# Designing a nanobody against an Aspergillus ABM domain-containing protein

This site on an ABM domain-containing protein from Aspergillus posed a mixed chemical problem. Nonpolar side chains and proline rings lay among lysines and arginines, across helices, strands and loops. A binder had to cover the greasy patches without stranding polar groups away from water.

Target sequence: MSSDAIYNIVKLVPKPGKYDEVVEAFAALAKHIETHEPKTQIYFAIRPEGTDELIIVEKYTDAANLKEHALTQEFKNFSRRLAPCLAQPPEMKRSKFLTGFDGRSKI

Starting nanobody: QLQLVESGGGLVQAGGSMRLSCAASGTDIVLEMGWHRQAPGKQRELVAKIFNDSANYDDSVKGRFTISRDNTKNTVYLQMNSLKVEDTAVYYCAARIMLDFGIEYWGQGTQVTVSS

Here is the predicted structure of the unmutated complex.
């Protein structure tokens, strides 16, 4: 049941001149997750218009899925590449589903 | 599991100096490190924190305390000068790691006692 699902909303603020490197690092991680971490249901980045910020939206099946993801070598590699590129620490809001929909039935 | 090992606390005369150290053990990428303190009967409060090259200080310690970090050893230092009796507290090392960046890890605390 998706009542165990965990959502993360993460704000990243790159240093001047580091925006493209942050996007590239995230894209590499996201591609790995899409291929190898099928329990992770949502994993994308969006850009608030008029900013050089990223908002990452993540959805995990449950806490075990989140923990497994966070312990992967690929997340460690991403983290090592990301940390020196940021102007400030990431801001994260770990959340539970409240209302609405996050996918459509294809049938 | 990340562990924070603090050292350097103790008894010191007002006007004196003391240096605290905190080493993060493990292979995790340590994002931010800092120091908090809790005086008797008070809530725990931020003293100083450091992220990359940026340090932030509580107003009560600005100009007297200096935070610094050795990223090659995942170790943070707090140099405390011109100590006052009101600086007496348990000082806690804190860290956020990239692996669980929403969770703050804490040391066991070290007592700093400033006598008049």
């Amino acid at each position: 049941m998706s009542s165990d699902a965990i959502y993360n909303i993460v704000k990243l603020v790159p240093k001047p001149g580091k925006y493209d490197e942050v996007v590239e690092a995230f894209a590499a991680l996201a591609k790995h997750i899409e291929t190898h971490e099928p329990k992770t249901q949502i994993y994308f980045a969006i850009r608030p218009e008029g900013t050089d910020e990223l908002i990452i939206v993540e959805k995990y099946t449950d806490a075990a899925n989140l923990k497994e993801h966070a312990l992967t070598q690929e997340f460690k590699n991403f983290s090592r590449r990301l940390a020196p590129c940021l102007a400030q620490p990431p801001e994260m809001k770990r959340s539970k589903f409240l209302t609405g929909f996050d996918g459509r039935s294809k049938i | 599991q990340l562990q924070l090992v603090e050292s350097g606390g103790g008894l010191v005369q007002a006007g004196g100096s003391m240096r605290l150290s905190c080493a993060a053990s493990g292979t995790d990428i340590v994002l931010e490190m800092g120091w908090h303190r809790q005086a008797p009967g008070k809530q725990r409060e931020l003293v100083a924190k450091i992220f990359n090259d940026s340090a932030n200080y509580d107003d009560s310690v600005k100009g007297r305390f200096t935070i610094s970090r050795d990223n090659t050893k995942n170790t943070v230092y707090l140099q405390m000068n011109s100590l006052k009796v009101e600086d007496t507290a348990v000082y806690y090392c804190a860290a956020r790691i990239m692996l669980d960046f929403g969770i703050e890890y804490w040391g066991q605390g070290t007592q700093v006692t400033v006598s008049s």

All structures and shifts in binding described here were computed, and none was measured. Each variant was built on the best design so far, called the reference, and compared with it. Changes were always in the nanobody, and numbering runs sequentially along each chain, without an antibody scheme.

## Lysine in place of Leu31

Leu31, in CDR1, rested against the target's Pro89 and Pro90. The change was predicted to be severely damaging and was dropped. No reliable binding pose emerged, probably because proline rings cannot compensate a buried charge.

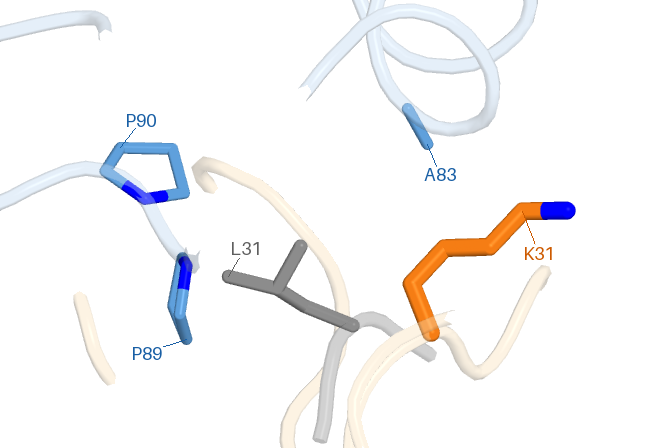
Lysine in place of Leu31 near target Ala83, Pro89 and Pro90, with the old side chain gray, the new one orange and target residues blue. Throughout, dashed lines are the polar contacts of just the one model drawn; some don't hold up in repeat predictions, and the text doesn't count them.

## Alanine in place of Leu99

In CDR3, Leu99 lay against target Ala70 and Phe75. Predicted binding improved, and this variant became the reference.

Ala99 only grazed those residues and Arg94, but other contacts shifted. Binder Met98 traded target Ala83 for Phe75, binder Leu31 picked up Ala83, and binder Thr27 hydrogen-bonded to Lys76. The smaller side chain may have let the loops settle more comfortably.

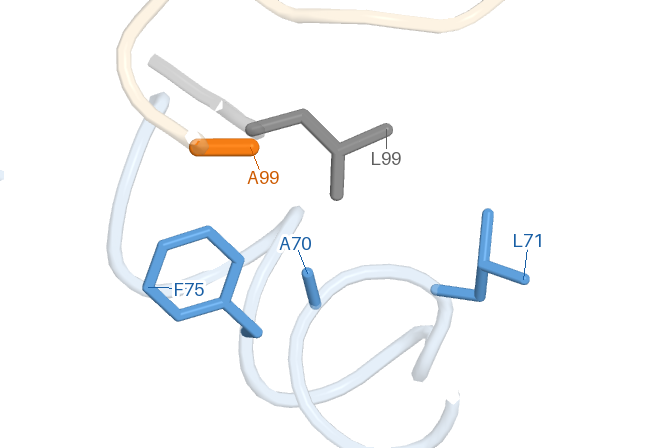
Alanine in place of Leu99, with target Ala70, Leu71 and Phe75.

## Phenylalanine in place of Asp28, glutamate in place of Asp53, asparagine in place of Gly102

Neither Asp28 (CDR1) nor Asp53 (CDR2) had a steady partner, while Gly102 (CDR3) brushed target Met92. The combination was predicted to be advantageous, and all three changes were kept.

Phe28 covered target Leu71, Glu53 formed a salt bridge with target Lys15, and Asn102 lightly touched Met92 and Arg94. Binder Thr27 lost its hydrogen bond. Extra nonpolar burial and glutamate's longer reach were both plausible contributors, though their shares could not be separated.

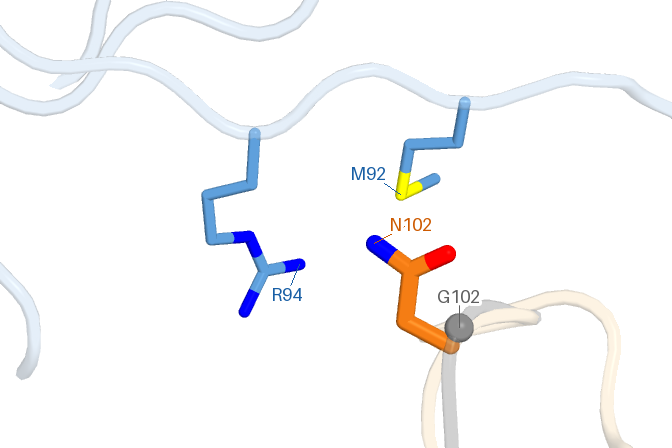
Asparagine in place of Gly102, beside target Met92 and Arg94.

## Threonine in place of Glu53

Glu53 held the new salt bridge to target Lys15. With threonine, predicted binding was reduced, so glutamate stayed. Thr53 found no lasting contact. Since the original aspartate had none either, reaching the lysine seemed to require length as well as negative charge.

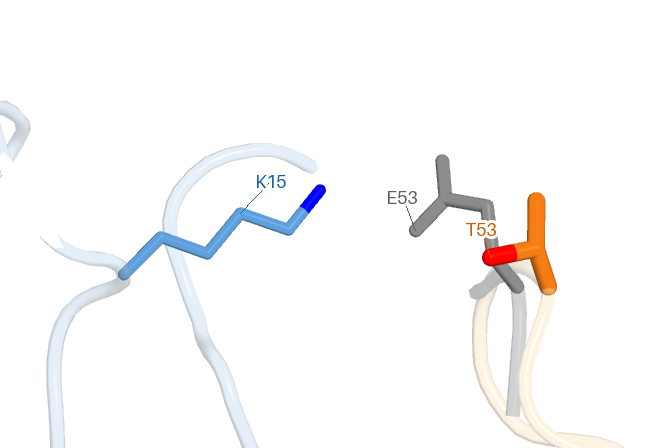
Threonine in place of Glu53, with target Lys15.

## Asparagine in place of Ser54

Ser54, in CDR2, made no steady target contact. Asparagine was predicted to be tolerated, without benefit, and was not adopted. It hydrogen-bonded to the backbone of target Ala87, perhaps merely replacing comparable bonds to water.

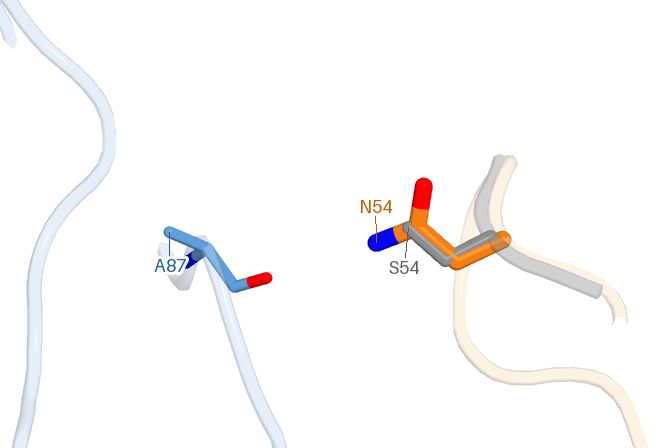
Asparagine in place of Ser54, near target Ala87.

## Valine in place of Ile29, threonines in place of Ala55, Ile97 and Ile103

Ile29 (CDR1) leaned on the target's helical Ser79 and Arg80. Ala55 (CDR2) and the two CDR3 isoleucines had no stable partners. Together the changes were predicted to be helpful, giving a new reference.

Val29 kept both contacts and added target Lys76, while the threonines stayed off the interface. Helix fit or loop shape could have been responsible, but this variant singled out neither.

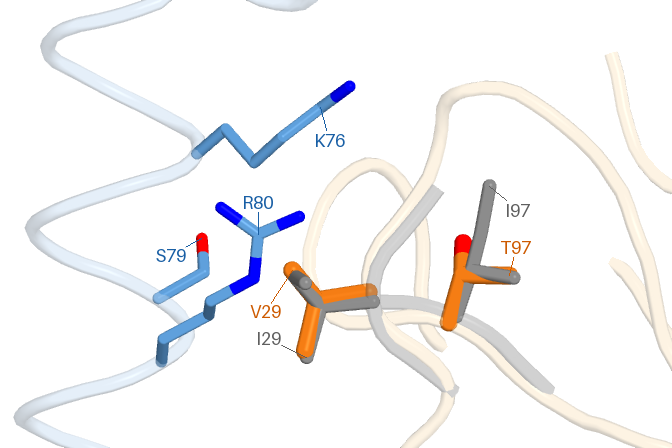
Valine in place of Ile29 and threonine in place of Ile97, with target Lys76, Ser79 and Arg80.

## Leucine in place of Glu32, lysine in place of Phe51, valine in place of Phe101

All three faced one target loop. Glu32 (CDR1) skimmed Pro89, Phe51 (CDR2) covered Leu86, Gln88 and Pro89, and Phe101 (CDR3) met Pro89 and Pro90. Predicted binding was greatly reduced, and the reference stood.

The model could not place this variant with confidence. Aromatic faces pair well with prolines, so removing two while introducing a charge was a likely cause.

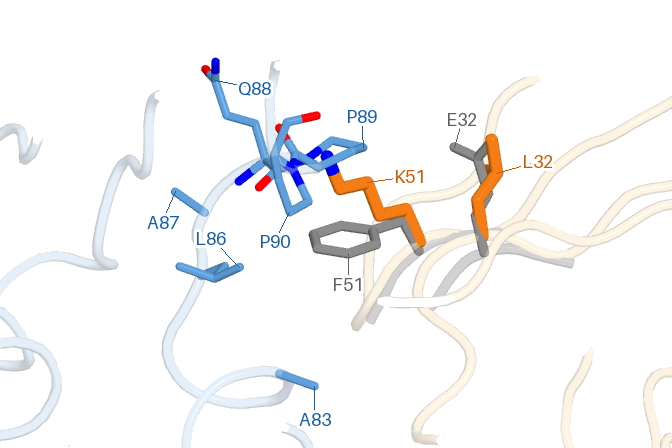
Lysine in place of Phe51 and leucine in place of Glu32, overlaid on the reference pose near target Leu86 through Pro90.

## Glutamine in place of Thr27

Thr27, in CDR1, made only glancing contact with target Leu71 and Lys76. Predicted binding was essentially unchanged, and threonine remained. Gln27 settled against Leu71, but the cost of ordering a flexible side chain may have cancelled the gain.

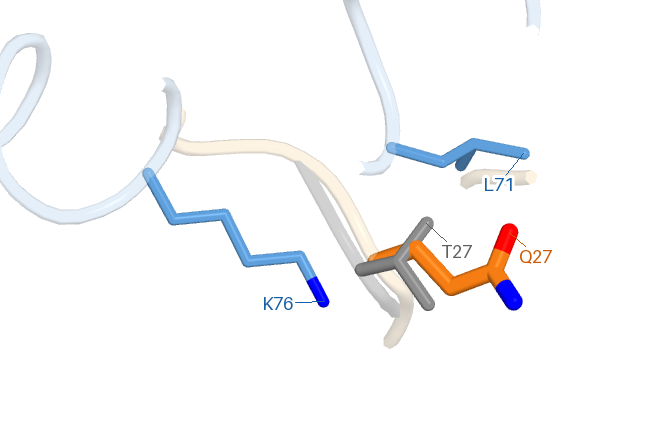
Glutamine in place of Thr27, with target Leu71 and Lys76.

## Glutamine in place of Val29

Val29 sat against target Lys76, Ser79 and Arg80. This change was predicted to be harmful and was discarded. Gln29 retained only Ser79, suggesting that a compact nonpolar group better suited the hydrocarbon stems of the lysine and arginine.

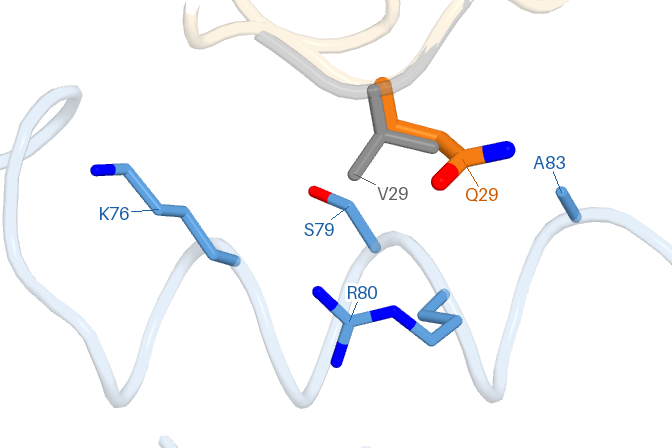
Glutamine in place of Val29, among target Lys76, Ser79, Arg80 and Ala83.

## Aspartate in place of Asn52, arginine in place of Ala99, leucine in place of Phe101

Asn52 (CDR2) hydrogen-bonded to the target backbone at Ala83 and Leu86. Ala99 grazed target Ala70, Phe75, Met92 and Arg94, and Phe101 covered both prolines. The set was predicted to be highly damaging and was not kept.

Asp52 paired with target Lys15 instead of the backbone, and binder Glu53 lost that salt bridge. Arg99 pressed on target Ala70 and Leu71, while binder Phe28 lost Leu71. Leu101 met target Pro90 and Met92. Elsewhere, binder Phe51 gained Ala87 and binder Met98 lost a contact with Ala83.

New contacts apparently came at the expense of existing ones. A charged aspartate side chain also cannot donate hydrogen bonds as asparagine does, although no single change could be blamed.

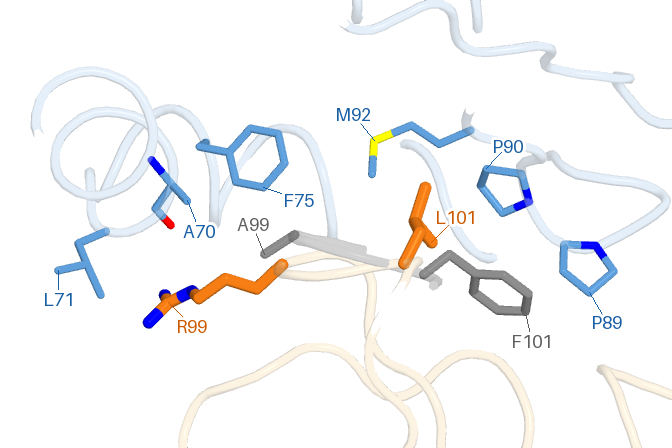
Arginine in place of Ala99 and leucine in place of Phe101, with target Ala70, Leu71, Pro90 and Met92.

## Tyrosine in place of Leu31, histidine in place of Phe51, serine in place of Asp100, aspartate in place of Asn102

Leu31 touched target Ala83 and Pro90, and Phe51 lay over Leu86, Gln88 and Pro89. In CDR3, Asp100 formed a salt bridge with target Arg94, and Asn102 by now hydrogen-bonded to the Met92 backbone. Predicted binding was sharply reduced, leaving the reference in place.

No dependable pose was found. Making two nonpolar contacts more polar while altering two polar pairings probably disturbed too much at once.

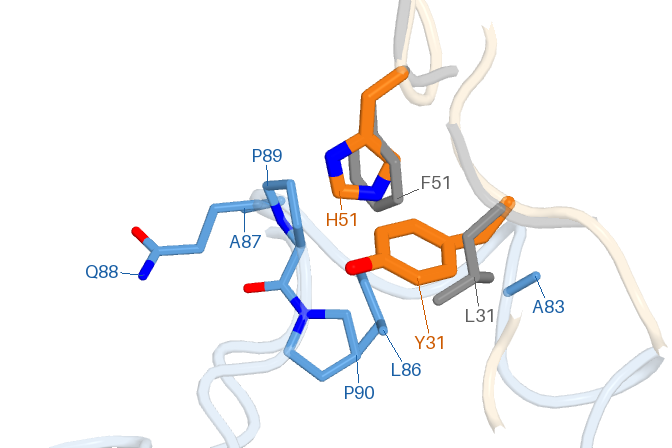
Histidine in place of Phe51 and tyrosine in place of Leu31, overlaid on the reference pose near target Ala83 and Leu86 through Pro90.

## Methionine in place of Glu32

Glu32 only just reached target Pro89. Methionine was predicted to be harmless but no better, so it was left out. Met32 packed against Pro89, while binder Phe101 moved from that proline to Met92. Binder Leu31 and Met98 lost Ala83 and Phe75, respectively, so gains and losses may have balanced.

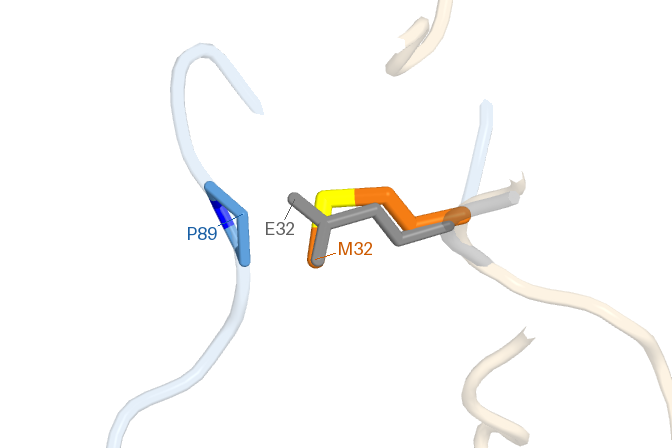
Methionine in place of Glu32, beside target Pro89.

## Tryptophan in place of Val29, isoleucine in place of Phe51, leucine in place of Asn52

Val29 met target Lys76, Ser79 and Arg80, Phe51 covered the loop around Gln88, and Asn52 bonded to the Ala83 and Leu86 backbone. These changes were predicted to be very harmful and were abandoned.

The pose became uncertain. Crowding at the helix, loss of the flat ring and loss of the amide were all possible explanations.

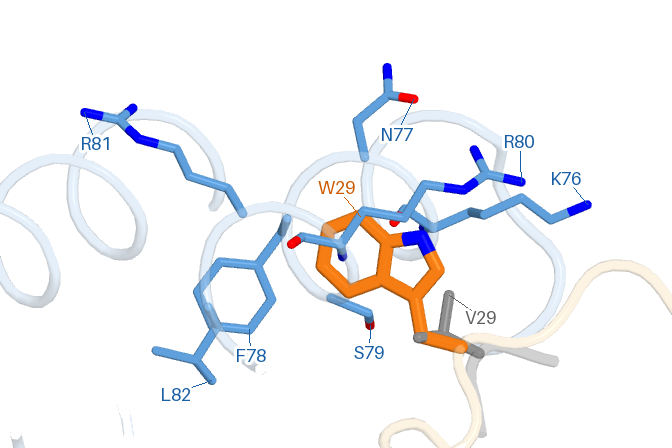
Tryptophan in place of Val29, overlaid on the reference pose along target Lys76 through Leu82.

## Alanine in place of Phe51

Here Phe51, the partner of target Leu86, Gln88 and Pro89, was changed alone. Predicted binding was drastically reduced, and phenylalanine stayed. No trustworthy pose remained, implying that the ring anchored this loop. Its loss might also have sufficed to explain the three combinations that replaced it.

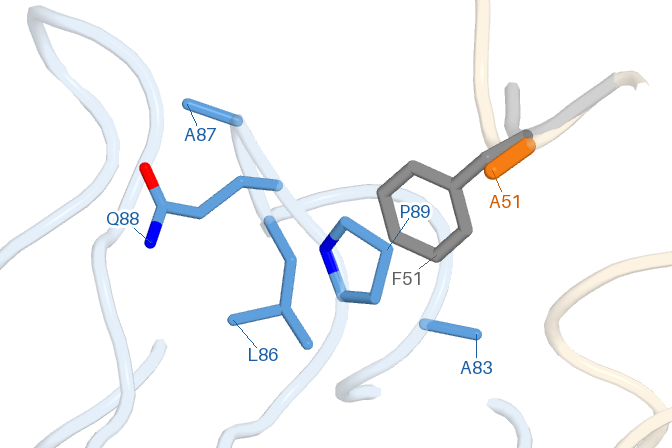
Alanine in place of Phe51, overlaid on the reference pose near target Leu86, Gln88 and Pro89.

## Proline in place of Glu104

Glu104, late in CDR3, had no persistent target contact. Proline was predicted to be advantageous and entered the reference.

Pro104 had no partner either. However, binder Met98 exchanged target Ala83 for Pro90, and the backbone of binder Ala99 gained a hydrogen bond to Arg94. Proline restricts backbone rotation and may have favored a better-fitting loop shape.

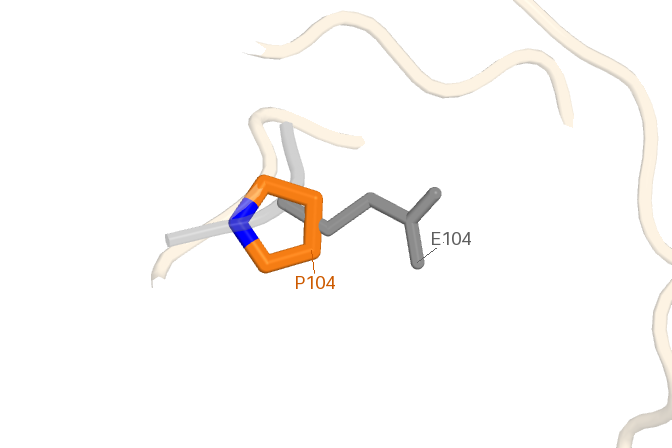
Proline in place of Glu104, with no target residue close enough to draw.

## Isoleucine in place of Thr97

Thr97 made no steady target contact, and this change restored the starting residue. It was predicted to be damaging, so threonine was retained.

Ile97 also stayed off the target, while binder Ala99 gained packing against Phe75. These contacts did not explain the result. The reversal did suggest that Thr97 had contributed to the earlier four-change gain, perhaps through loop conformation.

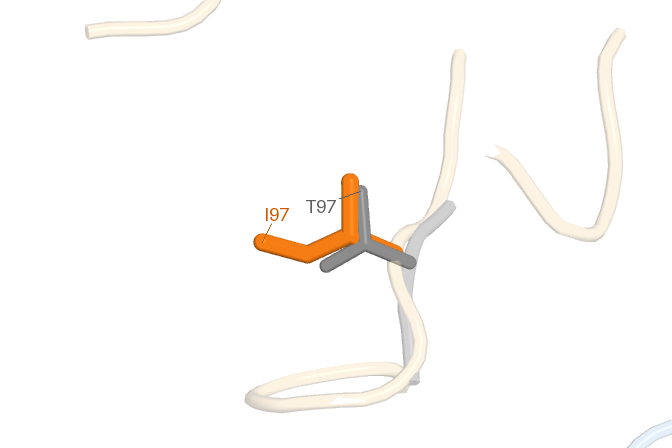
Isoleucine in place of Thr97, with no target residue near enough to show.

## The final design and what the predictions favored

The best design was the variant that introduced Pro104, with predicted binding greatly improved over the start. It also carried Phe28, Val29, Glu53, Thr55, Thr97, Ala99, Asn102 and Thr103, and its interface was modelled with confidence.

Final nanobody: QLQLVESGGGLVQAGGSMRLSCAASGTFVVLEMGWHRQAPGKQRELVAKIFNESTNYDDSVKGRFTISRDNTKNTVYLQMNSLKVEDTAVYYCAARTMADFNTPYWGQGTQVTVSS

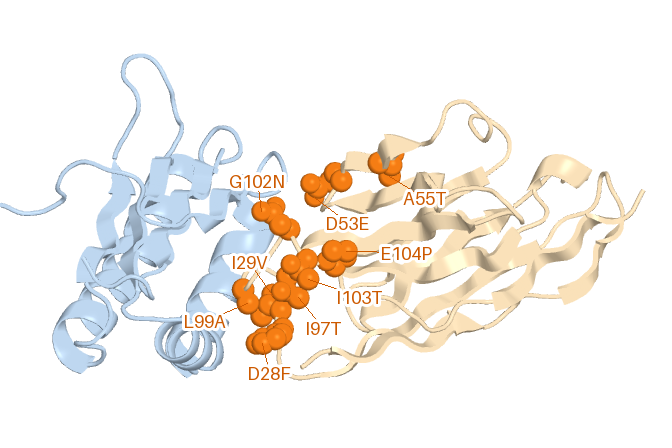
The final complex, with the target pale blue, the binder pale orange and side chains that differ from the start as orange spheres.

The predictions favored nonpolar cover for the target's Leu86 to Pro90 loop, supplied by binder Phe51, Leu31 and Phe101, with single-change evidence for the first two. Binder Phe28, Val29 and Met98 extended that cover onto the helices.

Around this core, the favored design used amides at binder positions 52 and 102 to engage the target backbone, and acids at 53 and 100 to pair with Lys15 and Arg94. Of these four positions, only 53 was tested alone. In CDR3, the predictions preferred a small residue at 99, threonine at 97 and proline at 104.

They disfavored lysine at 31, losing the phenyl ring at 51, glutamine at 29 and a short neutral residue at 53. Extra contacts from positions 27, 32 and 54 brought no predicted benefit.